Redesigning a minibinder against a CheX-like phosphatase domain

The target is a chemotaxis phosphatase CheX-like domain-containing protein from Planctomycetales.

Target sequence: MTDKAVLPNAQHVNRIVVGLFGDEAIARANPKPVEFGPNTVVVKYADDNSQVQRLVVCDVAFANNAGAALTMISPGVVADAIKANDVPDNILDNFREVMNIFVNIFQDTGHGHLVLGGIDLPTKEKDESTAKALAEPVGRADFEVVVPRYGTGRITLLAC

Starting binder: RRRRRMKRFLMRLFERIFERFGRNDDIFERMMELLEELMEARGRRPNIDTFFKLLQRIRDIMQ

Predicted structure:
């Protein structure tokens, strides 16, 4: 039964964020849903049938902050990347590894095993299934995430 | 699968630690011991909380 998807609450998201980025990291629910703008990065999680079941939709700030934190890339490099609306390859490689672990926030949310199915940078043409999930999600939860040394970004968890 | 993802994460982190702080036999040996601890977790599904504790120990070492 998948008609009413369960998404993790702020406490669970915060636990994963603290685990990944350290005790000073913070995730908190965002009471005002944000529109997905031109700085949007889409992380796709698929089931064993290759069907995308969950998305983490974030801004380039989160993608750069999270990726840079893994290997302590300079905050100045991160600031430049965000201004350019880009996620450079070395940061993107790190971000991919972070999101391979981040999938654990969806454990026990109505689907068993999910794997990272792809990351769409802001310039990527969205395929039909991704566009539908963004327009008509079954569930949505918005958060701000503070990554120590780097700053604040935003994530939106979507159930498809 | 989860153990493979956690191992890959740690290997990338270790690579950067060595680049940033230089190679040191003591640090290398400690990192190998942490990796072995993760790989020797007996459950079929490695505990994410154990992984986060290992990450915190690594962060503490880096201070």
């Amino acid at each position: 039964m998948t008609d009413k998807a369960v998404l993790p609450n702020a406490q669970h998201v915060n636990r994963i964020v603290v685990g990944l980025f350290g005790d000073e990291a913070i995730a908190r629910a965002n009471p005002k849903p944000v529109e997905f703008g031109p700085n949007t990065v889409v992380v796709k999680y698929a089931d064993d049938n290759s069907q995308v079941q969950r998305l983490v939709v974030c801004d380039v700030a989160f993608a750069n902050n999270a990726g840079a934190a893994l290997t302590m890339i300079s905050p100045g490099v991160v600031a430049d990347a965000i201004k350019a609306n880009d996620v450079p390859d070395n940061i993107l490689d790190n971000f991919r590894e972070v999101m391979n672990i981040f999938v654990n926030i969806f454990q026990d949310t109505g689907h068993g095993h999910l794997v990272l199915g792809g990351i769409d940078l802001p310039t990527k043409e969205k395929d039909e299934s991704t566009a539908k999930a963004l327009a008509e999600p079954v569930g949505r939860a918005d958060f701000e995430v503070v990554v120590p040394r780097y700053g604040t970004g935003r994530i939106t968890l979507l159930a498809c | 699968r989860r153990r493979r993802r956690m191992k890959r994460f740690l290997m990338r982190l270790f690579e950067r630690i060595f680049e940033r702080f230089g190679r040191n036999d003591d640090i290398f040996e400690r990192m190998m011991e942490l990796l072995e601890e993760l790989m020797e977790a007996r459950g079929r599904r490695p505990n994410i909380d154990t992984f986060f504790k290992l990450l915190q120990r690594i962060r503490d070492i880096m201070q």

Every structure and every binding effect described here is computed, not measured, and would need an experiment to confirm it.

1. The first variant is Arg5His/Arg16Asn/Phe52Arg. In the parent sequence, Arg5 and Arg16 sit on the binder's first helix. Arg5 packs against the target's Asn100 and hydrogen-bonds to the backbone of target Leu114, while Arg16 lies against target Thr71. Phe52, on the third helix, covers target Ile16, Gly19 and Leu20. If Arg5His/Arg16Asn/Phe52Arg is introduced into the binder, binding to the target is predicted to weaken, and by a large margin. The model gives no reliable placement for the new side chains, so we can't read their contacts. One plausible reason is that Arg52 puts a charge where an aromatic ring was covering Ile16 and Leu20, but three mutations arrive together and none can be blamed alone. The parent sequence stays as it was.

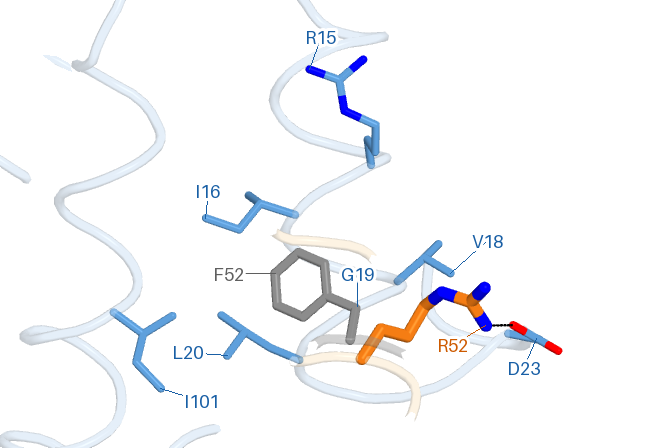
Close-up of Phe52Arg, with the old side chain in gray, the new one in orange and target residues including Ile16, Gly19 and Leu20 in blue. The close-ups each come from a single predicted structure, whose polar contacts are dashed; the text goes by what most predictions agree on, which may be fewer bonds.

2. Next comes Arg5His/Phe9Tyr, both on the first helix. We have just met Arg5. Phe9 sits deeper in the interface, against target Leu20, Leu70, Glu97, Val98 and Ile101. Arg5His/Phe9Tyr: a better binder, by prediction. His5 still packs on Asn100 but gives up the hydrogen bond to Leu114. Tyr9 keeps all five of Phe9's neighbors, which fits with one aromatic ring replacing another. Elsewhere, the binder's Arg20 loses its hydrogen bond to the backbone of target Met72. So the contact list shows losses and no gains, and it doesn't explain the improvement. Both mutations are carried forward, and the parent sequence now has His5 and Tyr9.

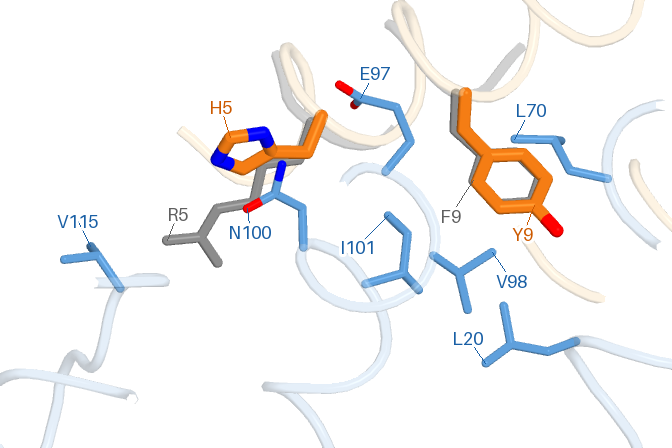
Close-up of Phe9Tyr and Arg5His, with target residues including Leu20, Leu70, Glu97, Val98 and Asn100.

3. Now a single mutation, Arg12Lys, one helical turn along from Tyr9. Arg12 packs on target Leu70, Asp93, Asn94 and Glu97, and hydrogen-bonds to Asn94. The Arg12Lys variant looks like a better binder than the running best, again as a prediction. Lys12 keeps Leu70, Asn94, Glu97 and the hydrogen bond, and lets go of Asp93. The positive charge is preserved beside an acidic stretch of the target, which probably explains why the swap is tolerated. Why it is actually better, the contacts don't say. Lys12 joins the parent sequence.

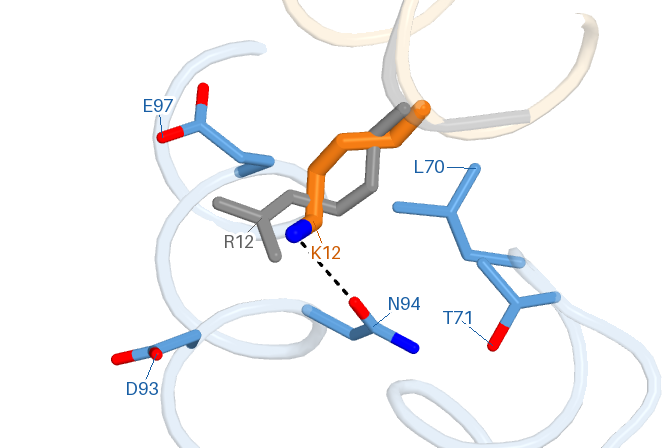
Close-up of Arg12Lys, with target residues Leu70, Thr71, Asp93, Asn94 and Glu97.

4. The fourth variant is Phe14Ile/Ile48Leu/Leu55Ala. Phe14, on the first helix, has no lasting contact with the target. Ile48, at the start of the third helix, packs on target Asn104. Leu55, further along that helix, only grazes target Gly19 and Leu20. With Phe14Ile/Ile48Leu/Leu55Ala installed, the binder is expected to prove an inferior binder. Leu48 still reaches Asn104, but Ala55 touches nothing steadily. Around them the picture is mixed: Tyr9 gains a hydrogen bond to the backbone of target Leu20, Leu13 settles on Leu70 and Phe52 reaches Ile101, while Arg59 no longer packs on target Gly22. Trimming Leu55 may cost some greasy surface, but that is a guess within a triple. We return to the parent sequence.

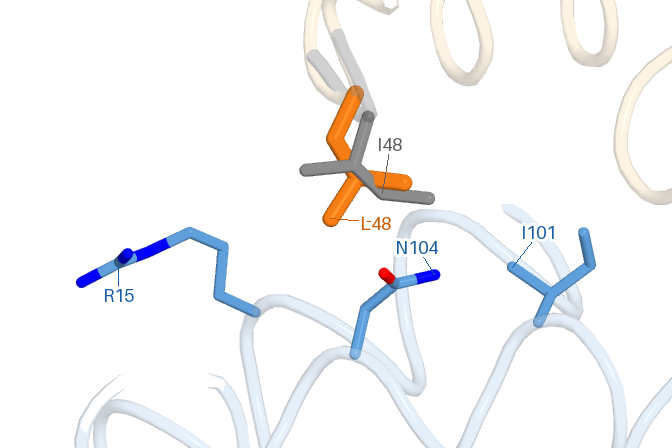
Close-up of Ile48Leu, with target residues Arg15, Ile101 and Asn104.

5. Here is another single mutation, Leu13Tyr. Leu13 is on the first helix, at the margin of the interface, in light contact with target Leu70 and Met72. Scored Leu13Tyr. Predicted verdict: loss, and a large one. Tyr13 actually packs on Leu70 more firmly than leucine did. So a new contact appears and the predicted binding still drops. The bulkier ring may be hard to fit at this edge, though the contacts alone don't show it. Leu13 stays.

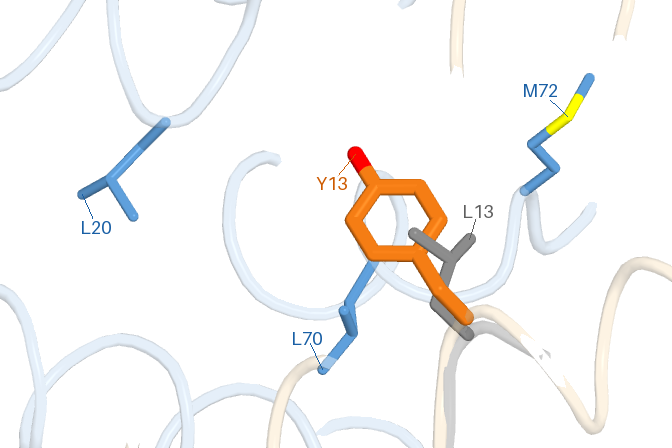
Close-up of Leu13Tyr, with target residues Leu20, Leu70 and Met72.

6. The same mutation returns in company, as Leu13Tyr/Leu55Ala/Ile61Ala. Leu13 and Leu55 both touch the target lightly, as before, and Ile61, near the end of the third helix, has no steady target contact. With Leu13Tyr/Leu55Ala/Ile61Ala in place, predicted binding falls steeply. The modelled complex is too uncertain for us to assign new contacts. Leu13Tyr alone already gives a large predicted loss, so it is a fair suspect; what the two alanines add can't be separated. The parent sequence is unchanged.

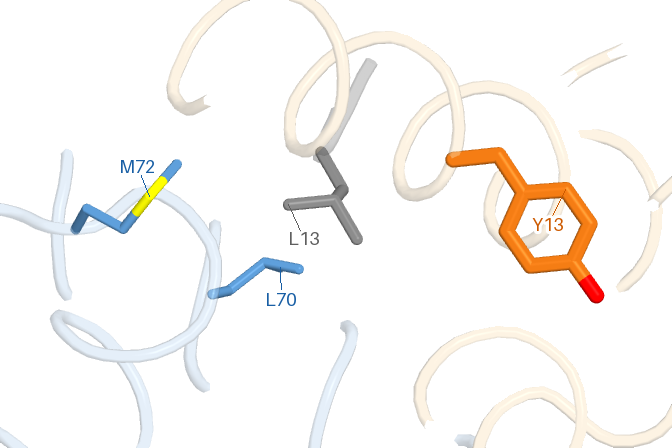
Close-up of Leu13Tyr laid onto the earlier design's pose, with target residues Leu70 and Met72.

7. This variant is Met6Pro/Tyr9Glu/Arg45Tyr. Met6, on the first helix, packs on target Ile101. Tyr9 holds its five neighbors, Leu20, Leu70, Glu97, Val98 and Ile101. Arg45, in the loop before the third helix, just reaches target Gln107. If Met6Pro/Tyr9Glu/Arg45Tyr is introduced, binding to the target is predicted to weaken greatly. No dependable pose comes out of the model. Two of the changes look costly on simple chemistry: proline tends to disrupt a helix, and Glu9 would bring a negative charge toward greasy residues and the target's own Glu97. Which matters more is unresolved. None of the three is kept.

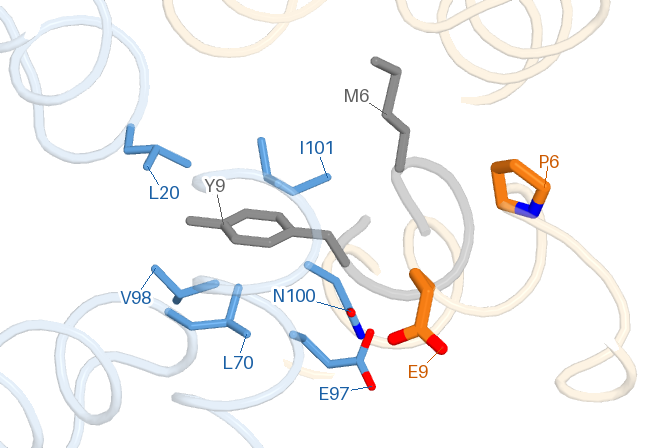
Close-up of Tyr9Glu and Met6Pro laid onto the earlier design's pose, with target residues including Leu20, Leu70, Glu97, Val98 and Ile101.

8. Leu13Tyr appears again, now as Leu13Tyr/Arg30Gln. Leu13 has its light touch on Leu70 and Met72; Arg30, on the second helix, has no steady contact with the target. Leu13Tyr/Arg30Gln: a worse binder, by prediction. Tyr13 packs on Leu70, just as it does alone, Gln30 stays out of contact, and Lys12 no longer packs on target Asn94. The larger side chain at 13 may be disturbing its neighbor, but that is only an inference. The parent sequence carries on.

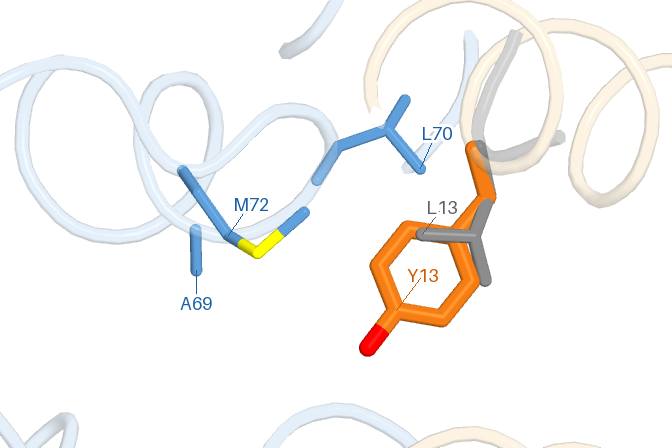
Close-up of Leu13Tyr, with target residues Ala69, Leu70 and Met72.

9. One more pairing at this position is Leu13Tyr/Asn47Glu. Leu13 is still the lightly touching residue at the edge, and Asn47, in the loop just ahead of the third helix, has no steady target contact. The Leu13Tyr/Asn47Glu variant looks like a worse binder than the running best in the predictions. Tyr13 once more packs on Leu70, and Glu47 contacts nothing steadily. Across all four variants, then, tyrosine at 13 comes with a predicted loss, even in the three where its contact with Leu70 is visible. Leu13 remains.

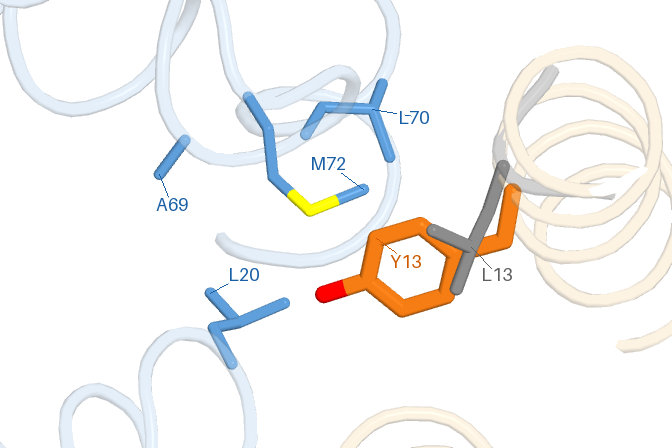
Close-up of Leu13Tyr, with target residues Leu20, Ala69, Leu70 and Met72.

10. We move to Arg2Phe/Ile48Glu/Phe52Ile. Arg2, near the start of the first helix, has no steady target contact. Ile48 packs on target Asn104, and Phe52 on target Ile16, Gly19 and Leu20. With Arg2Phe/Ile48Glu/Phe52Ile installed, the binder is expected to prove a far inferior binder. The new contacts can't be read with any confidence. Isoleucine is greasy like phenylalanine but smaller and without the ring, so it may cover that patch less fully; Glu48 also swaps a greasy side chain for a charged one. The variant doesn't tell us how to divide the loss. The parent sequence holds.

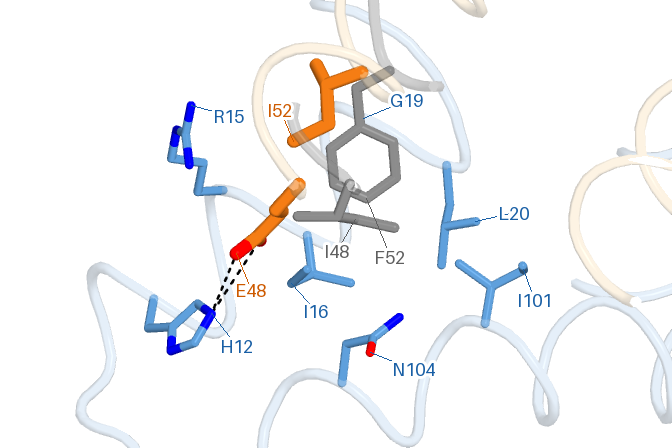
Close-up of Phe52Ile and Ile48Glu, with target residues including Ile16, Gly19, Leu20, Ile101 and Asn104.

11. Back on the first helix, the variant is His5Tyr/Tyr9Leu. His5 packs on target Asn100, and Tyr9 covers Leu20, Leu70, Glu97, Val98 and Ile101. Scored His5Tyr/Tyr9Leu. Predicted verdict: loss. Tyr5 keeps Asn100. Leu9 keeps only Leu70, although the binder's Leu55 now packs on target Leu20. The likely reason is that leucine is too small to span what the aromatic ring covers, with the caution that position 5 changed as well. His5 and Tyr9 stay.

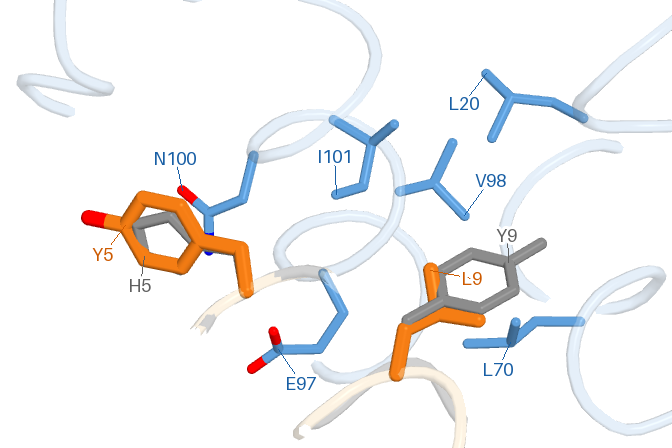
Close-up of Tyr9Leu and His5Tyr, with target residues including Leu20, Leu70, Glu97, Val98 and Asn100.

12. Now Arg8His/Ile48Thr/Leu55Asn. Arg8, on the first helix, packs on target Glu97 and forms a salt bridge with it. Ile48 has its contact with Asn104, and Leu55 its faint one with Gly19 and Leu20. With Arg8His/Ile48Thr/Leu55Asn in place, predicted binding falls sharply. The model can't settle on a pose. Histidine is shorter than arginine and often uncharged, so the pairing with Glu97 may well suffer, while the other two mutations replace greasy side chains with polar ones. Any of these could contribute. The parent sequence is kept.

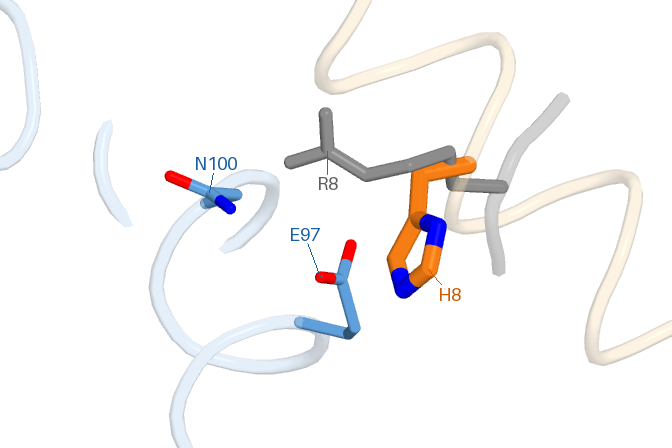
Close-up of Arg8His, with target residues Glu97 and Asn100.

13. The next variant is Tyr9Lys/Phe52Asp/Leu55Asn. Tyr9 and Phe52 are the two aromatic residues we keep meeting, one on each side of target Leu20, which both contact. Leu55 brushes Gly19 and Leu20. If Tyr9Lys/Phe52Asp/Leu55Asn is introduced, binding to the target is predicted to weaken by a wide margin. There is no trustworthy arrangement from which to list contacts. All three changes put polar or charged groups near a largely greasy surface, which is probably unfavorable, though their shares can't be told apart. Nothing carries over.

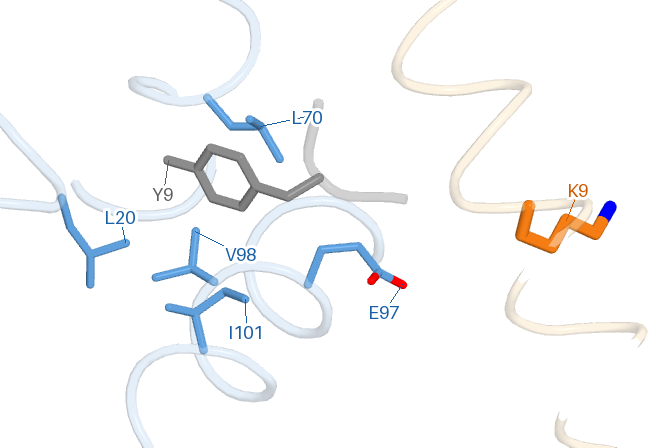
Close-up of Tyr9Lys laid onto the earlier design's pose, with target residues Leu20, Leu70, Glu97, Val98 and Ile101.

14. Then Lys12Glu/Arg20Thr/Phe51Leu. Lys12 packs on target Leu70, Asn94 and Glu97 and hydrogen-bonds to Asn94. Arg20, at the far end of the first helix, only skims target Met72. Phe51, on the third helix, packs on target Ile101. Lys12Glu/Arg20Thr/Phe51Leu: a much worse binder, by prediction. The interface isn't resolved well enough to follow the new side chains. Reversing the charge at 12, close to the target's Asp93 and Glu97, would be expected to cause repulsion, but the other two changes may matter too. Lys12, Arg20 and Phe51 all stay.

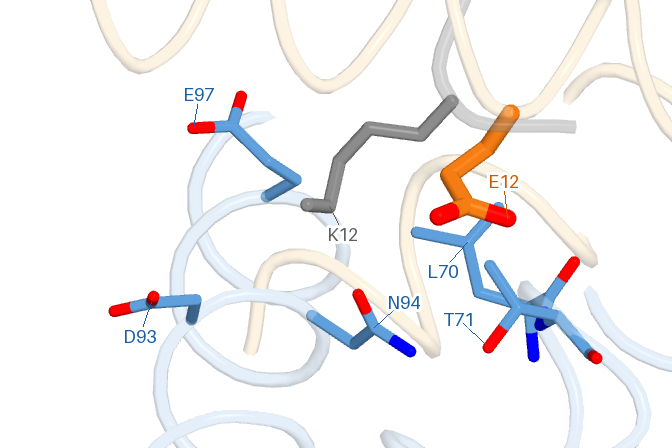
Close-up of Lys12Glu laid onto the earlier design's pose, with target residues Leu70, Thr71, Asp93, Asn94 and Glu97.

15. Phe14Ile now stands by itself. Phe14 has no steady contact with the target. The Phe14Ile variant looks like neither a better nor a worse binder than the running best, as far as the predictions go. Ile14 makes no steady contact either, which fits a position away from the interface. It also helps with the fourth variant: the loss there more likely comes from Ile48Leu, Leu55Ala or the combination. The parent sequence keeps Phe14.

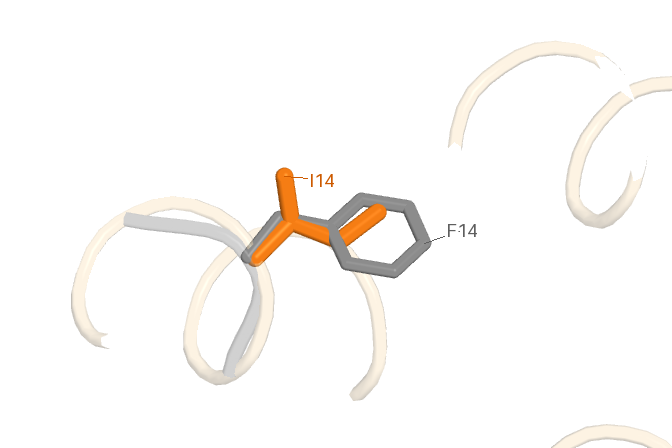
Close-up of Phe14Ile, where no target residue is close enough to be drawn.

16. Last, Arg16Ala/Leu34Ala/Met62Ile. Arg16 now hydrogen-bonds to the backbone of target Thr71 and packs on Thr71 and Met72. Leu34, on the second helix, has no steady target contact, and Met62, near the end of the third, only skims Met72. With Arg16Ala/Leu34Ala/Met62Ile installed, the binder is predicted to prove a superior binder. Ala16 still packs on Thr71, but the hydrogen bond is gone, Lys12 stops packing on Asn94, and Ile62 touches Met72 as lightly as methionine did. The visible contacts shrink while the prediction improves, so they don't explain the gain, and the three mutations can't be ranked. All three are carried forward.

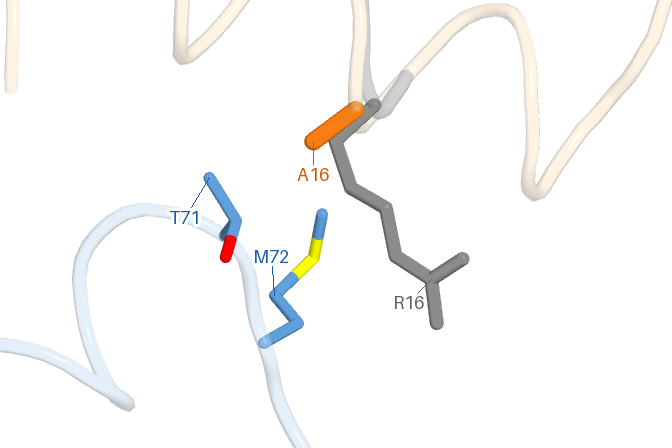
Close-up of Arg16Ala, with target residues Thr71 and Met72.

That last variant is the overall best. It differs from the starting binder by Arg5His, Phe9Tyr, Arg12Lys, Arg16Ala, Leu34Ala and Met62Ile, and it is predicted to bind far better than the start.

Final binder: RRRRHMKRYLMKLFEAIFERFGRNDDIFERMMEALEELMEARGRRPNIDTFFKLLQRIRDIIQ

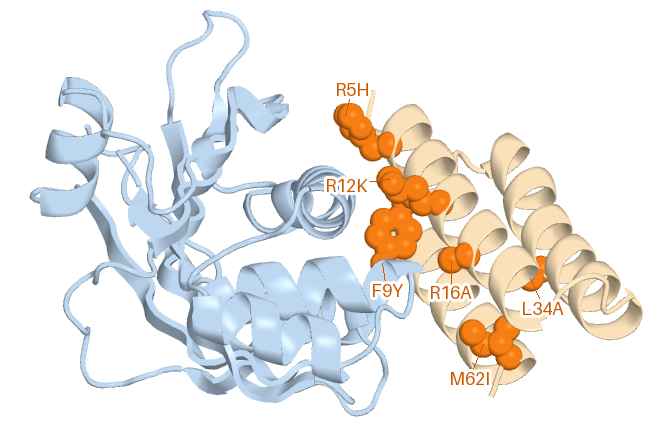
The whole final complex, with the target in pale blue, the binder in pale orange and the side chains that differ from the start as orange spheres.

So what does this target want from a binder? The predictions favor a greasy, aromatic core framed by positive charge. At position 9, an aromatic residue suits the patch around target Leu20, Leu70 and Val98; leucine, lysine and glutamate there all appear in losing variants, though always with other changes. At 52, phenylalanine covers Ile16, Gly19 and Leu20, and arginine, isoleucine and aspartate all come with large predicted losses, again never alone. Phe51 on Ile101 and Ile48 on Asn104 also look worth keeping, on thinner evidence.

Around that core, the predictions favor a positive side chain at 12, where lysine beats arginine in a clean single comparison, and arginine at 8 to pair with Glu97. In the final model, Asp49 forms a salt bridge with target Arg15, and Arg59 hydrogen-bonds to the backbone of Gly19 and Leu20; neither was ever varied, so their value is inferred from contacts alone. Position 5 seems content with histidine, and position 16 accepts alanine as part of a winning set.

The things to avoid are charge in the greasy patch, negative charge facing Asp93 and Glu97, and tyrosine at 13, the clearest single warning here. That case carries a broader lesson: an added contact does not guarantee better predicted binding, and a lost one does not rule it out.